Side-chain substitutions in a minibinder directed at YclQ

An arginine on a surface loop marked the site studied here, where it met an asparagine and a tyrosine of a helical, 71-residue minibinder. The target was the putative ABC transporter solute-binding protein YclQ from Rhodobacterales. All structures and binding effects described here were computed, and none was measured.

Target sequence: MSRHLLKSAILAVTVATSVQASDVQLTTPSGVVSVPQHPERVLSFDISVLDTLTALDVSVVGLVDPIYIPALEGLNDGTKPNIGTLFEPNFEQVFALKPDLIITGPRTMQQVDALAKIAPTVDMSPFSDDIETVVKTQTTELGALFGKQDKAAELIDQLHTSLEELRGLTAGAGKGLIVMTNGPKISVFGPGSRFGWVHETFGVEPLFEEVEAQTHGEAISFEFLHDANPDWMIIFDRTRATQSDGPIANETLDNELVAQTTAMQKGQVIYVHPADFYIATNGVRSLQDTVDQFIAAYSGAH

Starting binder sequence: MTLKEFLELVESIKDINESEIYKYKKIGKKFKDSQNDPEVARLYIHLVIFLNYDVGKDVLIKEIKKIIEKR

Co-folded model of the target and the binder:
């Protein structure tokens, strides 16, 4: 009797229970897609997603070049092959790496069908114009995908707390204008623009209720900026963000008319970290960094 | 507005500036809100991506056509 019980117990102990991977739902602009949990060989052609994966302690097996983001340059340690640019995949290198998940963003969206011939491909472009919802949802879903749920919750709780603090500081603190410099040229942005989340999510009071702001291709005059006279200027240096040549923002804005603005006179000026603001906009660390810059500036104005 | 009219609108967008971004977003949002339709809501998100990044026009057109053919 005891020998049969020991043999049965040994056989029961030696039968490996398979760990069943669950599917995780990923929210995309085209709907929700299911992906098996714990992909092992991941590529991201989106810097926002790469930023969030890095914050979750999730490794990728290849890197785009350039990375643009100073905080992410440490990933380029010589162990990860170049998979192309943010815009143009190196399909031969992608194939050679044998990924089991490829993630795209807006700048690679047109490549989804071609990349899907190599491996499962998910477009993680923003699924909403509400940046807070996008970042929290994507951080949660990537956390679940890689078994990093506790870290994801920590990052989301920190971001939520920081956004609540920031909205308390921006309320009634004066009217802000988003100013882009592109070499010697300036453009402005407001509510409903690509950067409208500065008003809608951060609670920066807009200078005007409806946006008549110029695009990247249309410059405004320094007289326009002087006459608009914002209480706050949020300055985005596109030349630095894109690693282009030309004057930087403080050179472009070194002007008597700009110096006479309320924002400049009171030091109510935020030079955002350009690549976090423009390239990695929806990354959980990148957004937290941008929130921290605004908290520091609005706290100092008291 | 119909899906076919929305397709024609999207096909007509060639050069994007900030004032036209707001115009097209407003038209697209009105279309989305009038339809109460999850597929149209996703088309609106693709429109926003196209307008914000100046990419994915062909993806948006493909998605509109797919819905028209299904219906």
């Amino acid at each position: 009797m005891s020998r049969h019980l020991l043999k049965s117990a040994i056989l029961a102990v030696t039968v490996a229970t398979s760990v069943q991977a669950s599917d995780v739902q990923l929210t995309t602009p085209s709907g929700v897609v299911s992906v098996p949990q714990h992909p092992e060989r991941v590529l991201s052609f989106d810097i926002s997603v790469l930023d969030t994966l890095t914050a979750l302690d999730v490794s990728v097996v290849g890197l785009v070049d350039p990375i643009y983001i100073p905080a992410l340059e440490g990933l380029n340690d010589g162990t990860k092959p170049n998979i192309g640019t943010l815009f143009e995949p190196n399909f031969e290198q992608v194939f050679a790496l044998k990924p089991d998940l490829i993630i795209t963003g807006p700048r690679t969206m047109q490549q989804v069908d071609a990349l899907a011939k190599i491996a499962p491909t998910v477009d993680m472009s923003p699924f909403s114009d509400d940046i807070e919802t996008v970042v929290k949802t994507q951080t949660t879903e990537l956390g679940a995908l890689f078994g990093k749920q506790d870290k994801a919750a920590e990052l989301i709780d920190q971001l939520h707390t920081s956004l609540e603090e920031l909205r308390g500081l921006t309320a009634g603190a004066g009217k802000g204008l988003i100013v882009m410099t592109n070499g010697p040229k300036i453009s402005v942005f407001g509510p409903g623009s690509r950067f409208g989340w500065v008003h809608e999510t951060f609670g920066v009071e807009p200078l005007f209720e409806e946006v008549e702001a110029q695009t990247h291709g249309e410059a405004i005059s320094f007289e326009f900026l002087h006459d608009a006279n914002p209480d706050w200027m949020i300055i985005f240096d596109r030349t630095r963000a894109t690693q282009s040549d030309g004057p930087i923002a403080n050179e472009t804005l070194d002007n008597e008319l700009v110096a006479q603005t309320t924002a400049m006179q009171k030091g109510q000026v935020i030079y955002v970290h350009p690549a976090d603001f423009y390239i990695a906009t929806n990354g959980v660390r990148s957004l937290q960094d941008t929130v921290d810059q605004f908290i520091a500036a609005y706290s100092g104005a008291h | 507005m119909t899906l076919k009219e929305f397709l024609e609108l999207v096909e007509s967008i060639k050069d994007i500036n900030e004032s036209e971004i707001y115009k097209y977003k407003k038209i697209g949002k009105k279309f989305k809100d009038s339809q109460n339709d999850p597929e149209v809501a996703r088309l609106y998100i693709h429109l926003v991506i196209f307008l914000n990044y100046d990419v994915g026009k062909d993806v948006l057109i493909k998605e509109i056509k797919k819905i028209i053919e299904k219906r």

In the starting model, the binder's third helix lay across a surface made mostly of target loops, including Pro29, Ser30, Pro106, Arg107, Phe127 and that arginine, Arg194. The second helix reached target Phe189 and Gly192, and the fourth met target Met109 and Asp113. Each variant was made from, and compared with, the best design up to that point, called the working design.

1. I49E replaced an isoleucine in the binder's third helix that rested against target Pro29 and Met109. Predicted binding deteriorated sharply versus the working design, and Ile49 was kept. The variant could not be placed on the target with confidence, so it had no reliable contacts. Proline and methionine offer a largely nonpolar surface, where a carboxylate probably lost its surrounding water without finding a compensating partner.

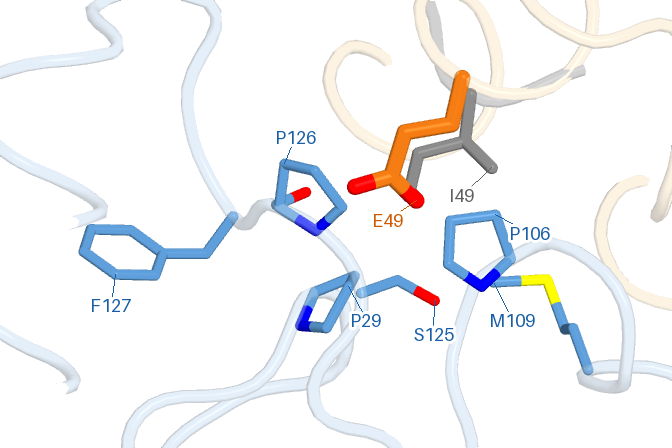
I49E laid onto the earlier design's pose, with the old side chain in gray, the new one in orange, and target residues including Pro29, Pro106 and Met109 in blue. Each close-up shows one of several predicted models, with close polar atoms joined by dashes; a bond that most other predictions lack is treated as absent in the text.

2. Y22S/N52D/D58T altered the binder's second, third and fourth helices. Tyr22 had lain against target Gly192, Asn52 against target Arg194, and Asp58 had only grazed target Gln110. Relative to the working design, this variant was predicted to bind better, and all three substitutions were carried forward. Ser22 formed a hydrogen bond with target Glu212, Asp52 stayed against Arg194 and added a backbone hydrogen bond to it, and Thr58 made no lasting contact. The new hydrogen bonds may have helped, but this variant could not separate the three contributions.

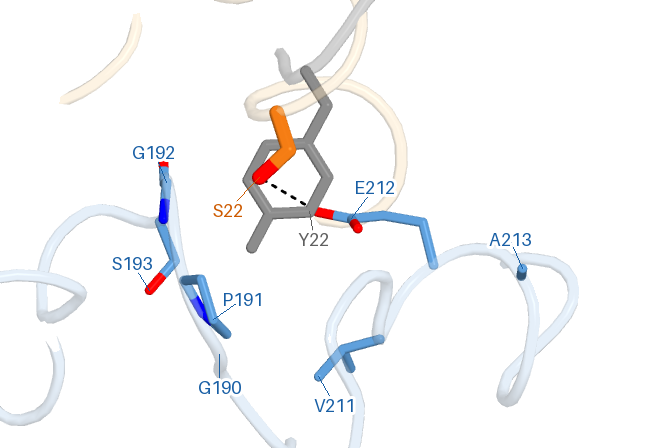
Y22S, shown with target residues including Gly192, Ser193 and Glu212.

3. V55W enlarged a binder loop residue that had only brushed target Pro106 and Gln110. For this binder, the substitution hindered predicted binding, and it was not retained. Trp55 lay against target Phe87 and Arg107 and formed a hydrogen bond to the Arg107 backbone. Binder Glu18, Ile49 and Val59 also gained contacts with target Met180, Pro106 and Gln110, respectively. These additions did not explain the loss, although a bulky, rigid ring may have been awkward to accommodate here.

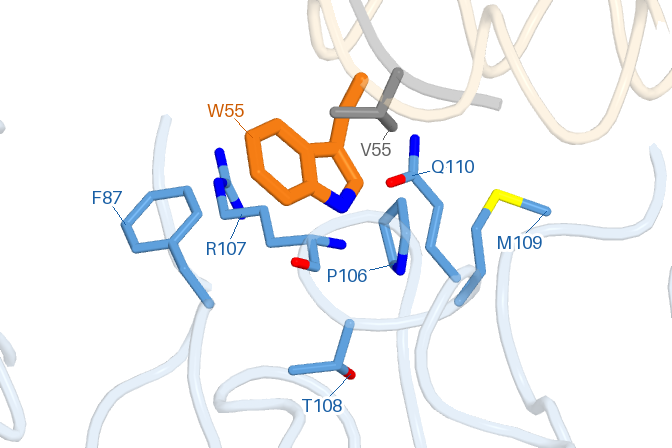
V55W, shown with target residues including Phe87, Pro106, Arg107 and Gln110.

4. V55R was examined at the same loop valine, with its marginal contacts to target Pro106 and Gln110. Modelled binding to the target was enhanced, and Arg55 entered the working design. The arginine rested against target Phe87. Its flexible chain and flat, charged end can lie on an aromatic ring while remaining partly in water. Since tryptophan had also reached Phe87, polarity or flexibility probably mattered more than that contact alone.

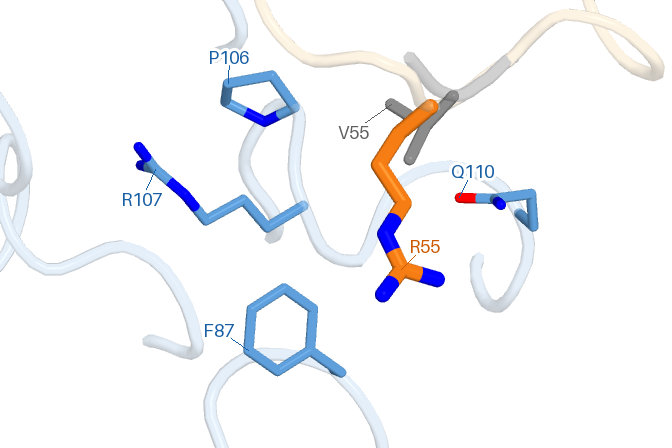
V55R, shown with target Phe87, Pro106, Arg107 and Gln110.

5. S22Y/R55I replaced binder Ser22, which touched target Gly192 and hydrogen-bonded to Glu212, and binder Arg55, which lay on target Phe87. In terms of predicted binding, the pair was a large step backward from the working design and was dropped. Tyr22 met target Glu210, Ile55 contacted target Phe87, Arg107 and Gln110, and binder Arg42 gained a hydrogen bond to the backbone of target Ser30. A poor match between position 55 and hydrophobic side chains would agree with the tryptophan result, but neither substitution was isolated.

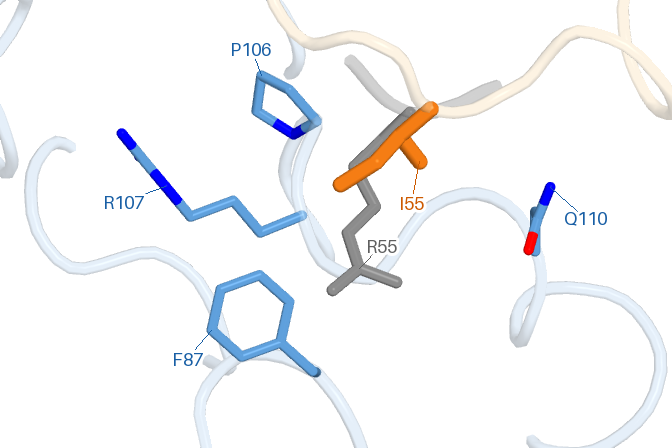
R55I, shown with target Phe87, Pro106, Arg107 and Gln110.

6. S19D/K26E placed two acidic residues in the binder's second helix. Ser19 had lightly touched target Glu212 and Gly217, while Lys26 had formed a salt bridge with target Glu210. Computed binding deteriorated severely versus the working design, which remained unchanged. No dependable bound arrangement emerged. The likely reason was electrostatic, since the pair removed the partner of Glu210 and brought negative charge toward an already acidic part of the target. The share of each substitution remained unknown.

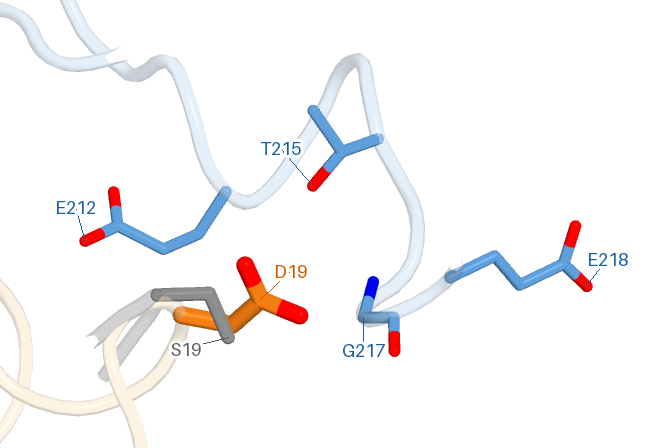
S19D laid onto the earlier design's pose, with target Glu212, Thr215, Gly217 and Glu218.

7. H46K/R55T changed His46 in the binder's third helix, which lay against target Pro29 and hydrogen-bonded to Ser30, together with the loop arginine on target Phe87. Relative to the working design, the variant was expected to bind about the same, and it was not adopted. Lys46 preserved the histidine's contacts and also leaned on Ser30. Thr55 only skimmed target Pro106, Arg107 and Gln110, and the salt bridge between binder Lys62 and target Asp113 disappeared. Lysine apparently could stand in for histidine, and a small polar residue seemed tolerable at position 55, although opposing effects could have cancelled.

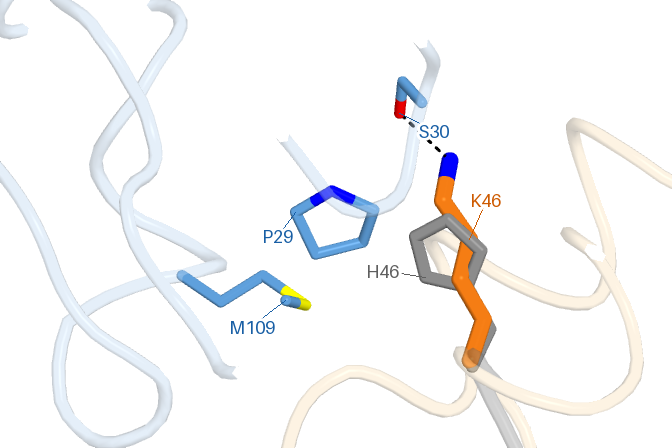
H46K, shown with target Pro29, Ser30 and Met109.

8. E18K reversed the charge of a glutamate in the binder's second helix that rested on target Phe189. For this binder, the substitution greatly hindered predicted binding, and Glu18 was kept. The variant had no trustworthy placement from which to read contacts. Lysine can sit favorably against an aromatic ring, so the loss suggested that the wider surroundings of Phe189 disfavored its positive charge or its length.

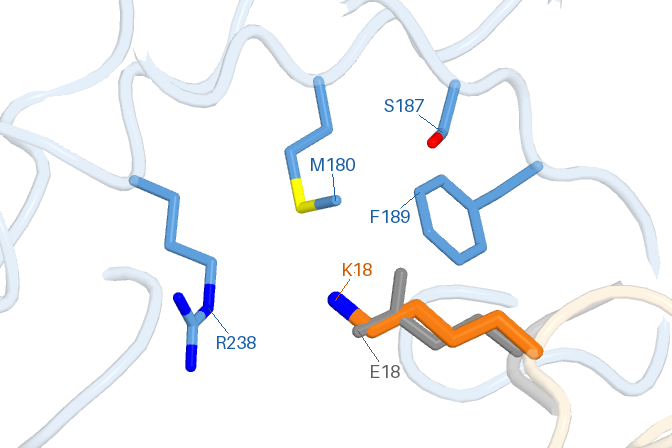
E18K laid onto the earlier design's pose, with target Met180, Ser187, Phe189 and Arg238.

9. E18G/R55W was examined next, replacing the binder side chains that met target Phe189 and Phe87, respectively. Modelled binding to the target was greatly diminished, and neither substitution was kept. The position of the binder on the target became uncertain. Tryptophan at position 55 had already been unfavorable alone, and glycine may have added to the cost by removing the side chain against Phe189 and loosening the second helix.

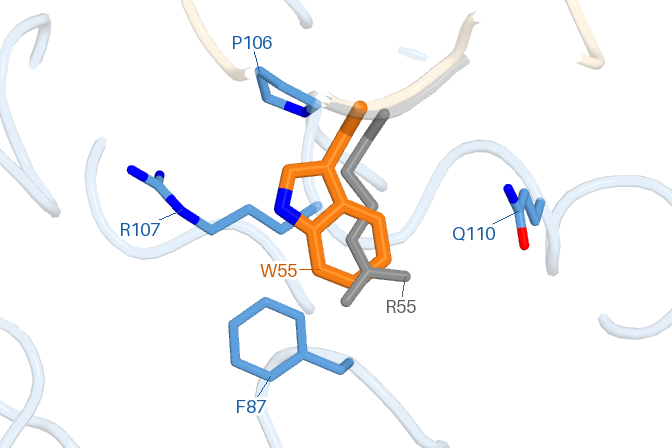
R55W, shown with target Phe87, Pro106, Arg107 and Gln110.

10. D52N restored the original asparagine in the binder's third helix, where Asp52 lay against target Arg194 and made a backbone hydrogen bond to it. In terms of predicted binding, this was neither a gain nor a loss relative to the working design, and Asp52 stayed. Asn52 made the same contacts, as was reasonable for a side chain of similar shape and a bond involving the backbone. The negative charge therefore seemed unnecessary, and was unlikely to account for the gain in variant 2.

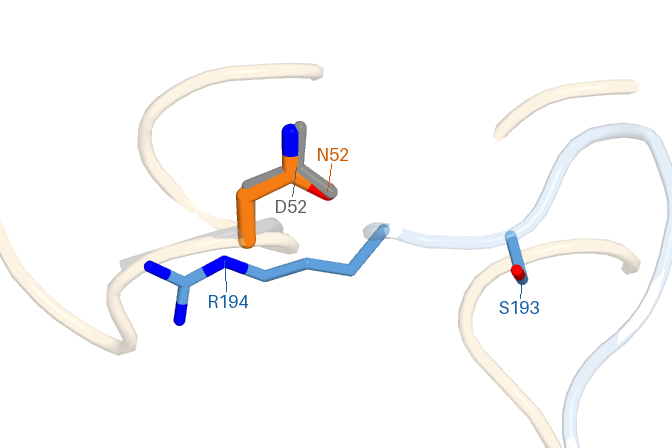
D52N, shown with target Ser193 and Arg194.

11. K25Y/K62N replaced two binder lysines. Lys25, in the second helix, had hydrogen-bonded to the backbone of target Gly192 and Ser193, and Lys62, in the fourth, had formed a salt bridge with target Asp113. Predicted binding deteriorated steeply versus the working design, and both lysines were retained. Tyr25 merely leaned on Ser193, while Asn62 had no persistent partner. Losing the polar interactions was the probable cause. Variant 7 had shed the Asp113 bridge without a net penalty, which pointed tentatively toward position 25.

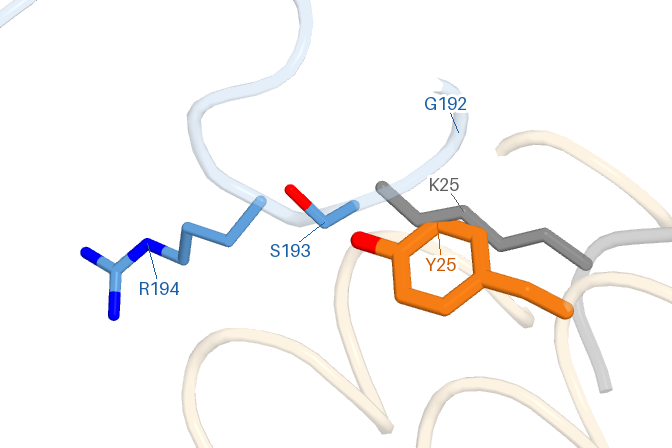
K25Y, shown with target Gly192, Ser193 and Arg194.

12. E18N/S22Y changed the binder's second helix, where Glu18 rested on target Phe189 and Ser22 touched target Gly192 and hydrogen-bonded to Glu212. Relative to the working design, the pair was predicted to bind better, and both substitutions were carried forward. Asn18 made no consistent contact, Tyr22 lay against Gly192 and Glu212, and binder Ile45 lost its contact with target Pro29. These contacts did not readily explain the gain, though removing a negative charge from a helix facing acidic target residues may have helped. Tyr22 was evidently acceptable here, suggesting that the loss in variant 5 arose from Ile55 or from that particular combination.

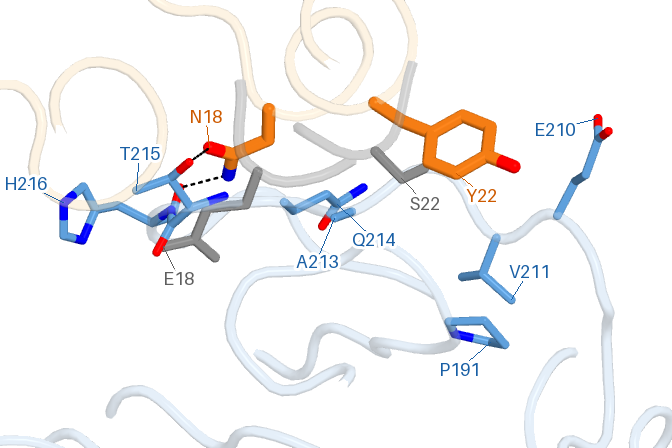
E18N/S22Y, shown with target residues including Pro191, Glu210, Ala213 and His216.

13. I49S shortened the isoleucine of the binder's third helix, which by then sat against target Pro29, Pro106 and Met109. For this binder, the substitution hindered computed binding, and Ile49 was again kept. Ser49 made only glancing contact with Pro106 and Met109 and no longer reached Pro29. Together with I49E, this suggested that the patch favored nonpolar bulk, with a small polar residue costing less than an acidic one.

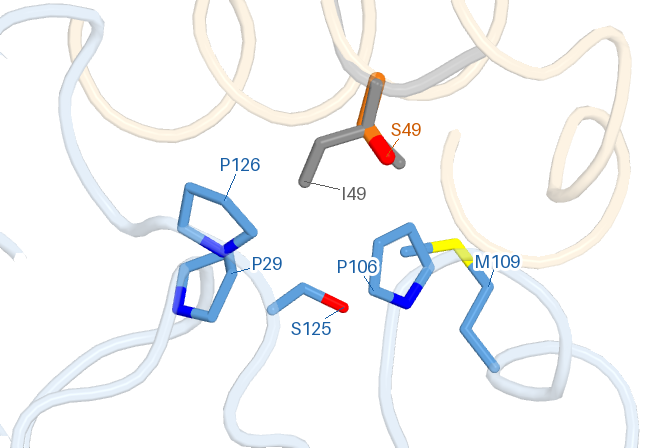
I49S, shown with target residues including Pro29, Pro106 and Met109.

14. I16P was examined in the binder loop preceding the second helix, where Ile16 had no stable contact with the target. Predicted binding was enhanced, and Pro16 joined the working design. The proline made no stable contact either, but neighboring binder Asn17 now touched target Gly217. Because proline restricts backbone rotation, it may have acted indirectly by holding the loop in a shape suited to the target.

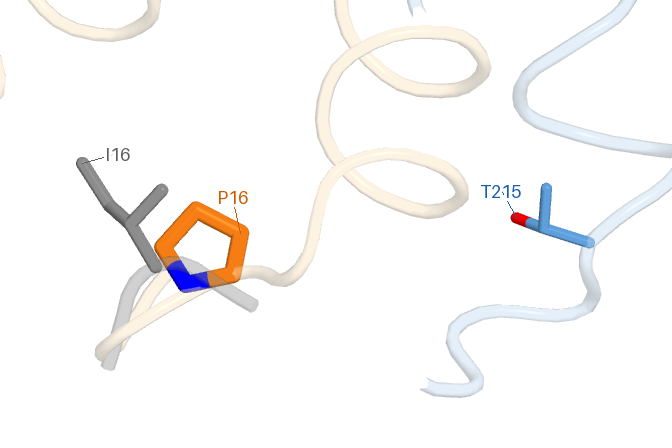
I16P, shown with target Thr215.

15. K25R/Y53E replaced binder Lys25, which hydrogen-bonded to the backbone of target Gly192, and Tyr53 of the third helix, which lay against target Pro106, Arg107 and Arg194. In terms of predicted binding, the pair was a step backward from the working design and was not kept. Arg25 touched target Ser193 and hydrogen-bonded to its backbone and that of Gly192. Glu53 still met Pro106 and Arg107 and formed salt bridges with Arg107 and Arg194. Binder Asn18 also gained a hydrogen bond to target Ser187, and binder Lys29 a salt bridge with target Asp129. The added polar contacts may not have repaid the loss of the aromatic ring, but a cost from Arg25 could not be excluded.

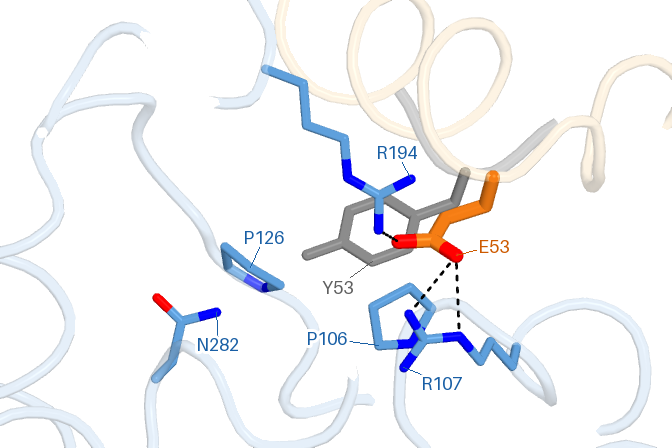
Y53E, shown with target residues including Pro106, Arg107 and Arg194.

The best design overall was variant 14, which differed from the start by I16P/E18N/N52D/V55R/D58T, position 22 having returned to tyrosine. It was predicted to bind far better than the starting design, and its interface was modelled with confidence. In that final model, binder Asn18 rested on target Phe189, Tyr22 on target Glu210 and Glu212, and Arg55 on target Phe87 and Arg107.

Final binder sequence: MTLKEFLELVESIKDPNNSEIYKYKKIGKKFKDSQNDPEVARLYIHLVIFLDYDRGKTVLIKEIKKIIEKR

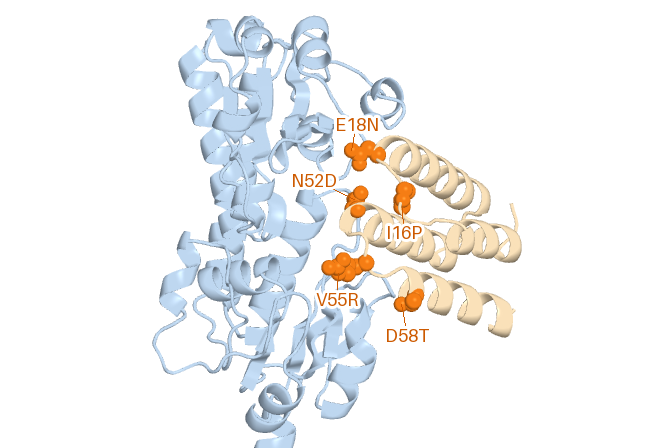
The whole final complex, with the target in pale blue, the binder in pale orange, and the side chains that differ from the start as orange spheres.

For this target, the predictions favored a nonpolar side chain such as isoleucine at binder position 49, covering target Pro29, Pro106 and Met109. On the less direct evidence of paired substitutions, they also favored keeping aromatic Tyr53 against target Arg107 and Arg194, Lys25 at the backbone of target Gly192, Lys26 opposite target Glu210 and, less clearly, Lys62 opposite target Asp113. In the binder's loops they preferred proline at position 16 and arginine at 55, and in its second helix Asn18 together with Tyr22. Binder position 52 accepted aspartate or asparagine, and position 46 appeared to accept histidine or lysine as a partner for target Ser30. The predictions disfavored glutamate or serine at binder position 49, lysine at 18, large hydrophobic residues at 55, and acidic residues placed together at 19 and 26. Additional contacts alone were not a reliable sign of better predicted binding.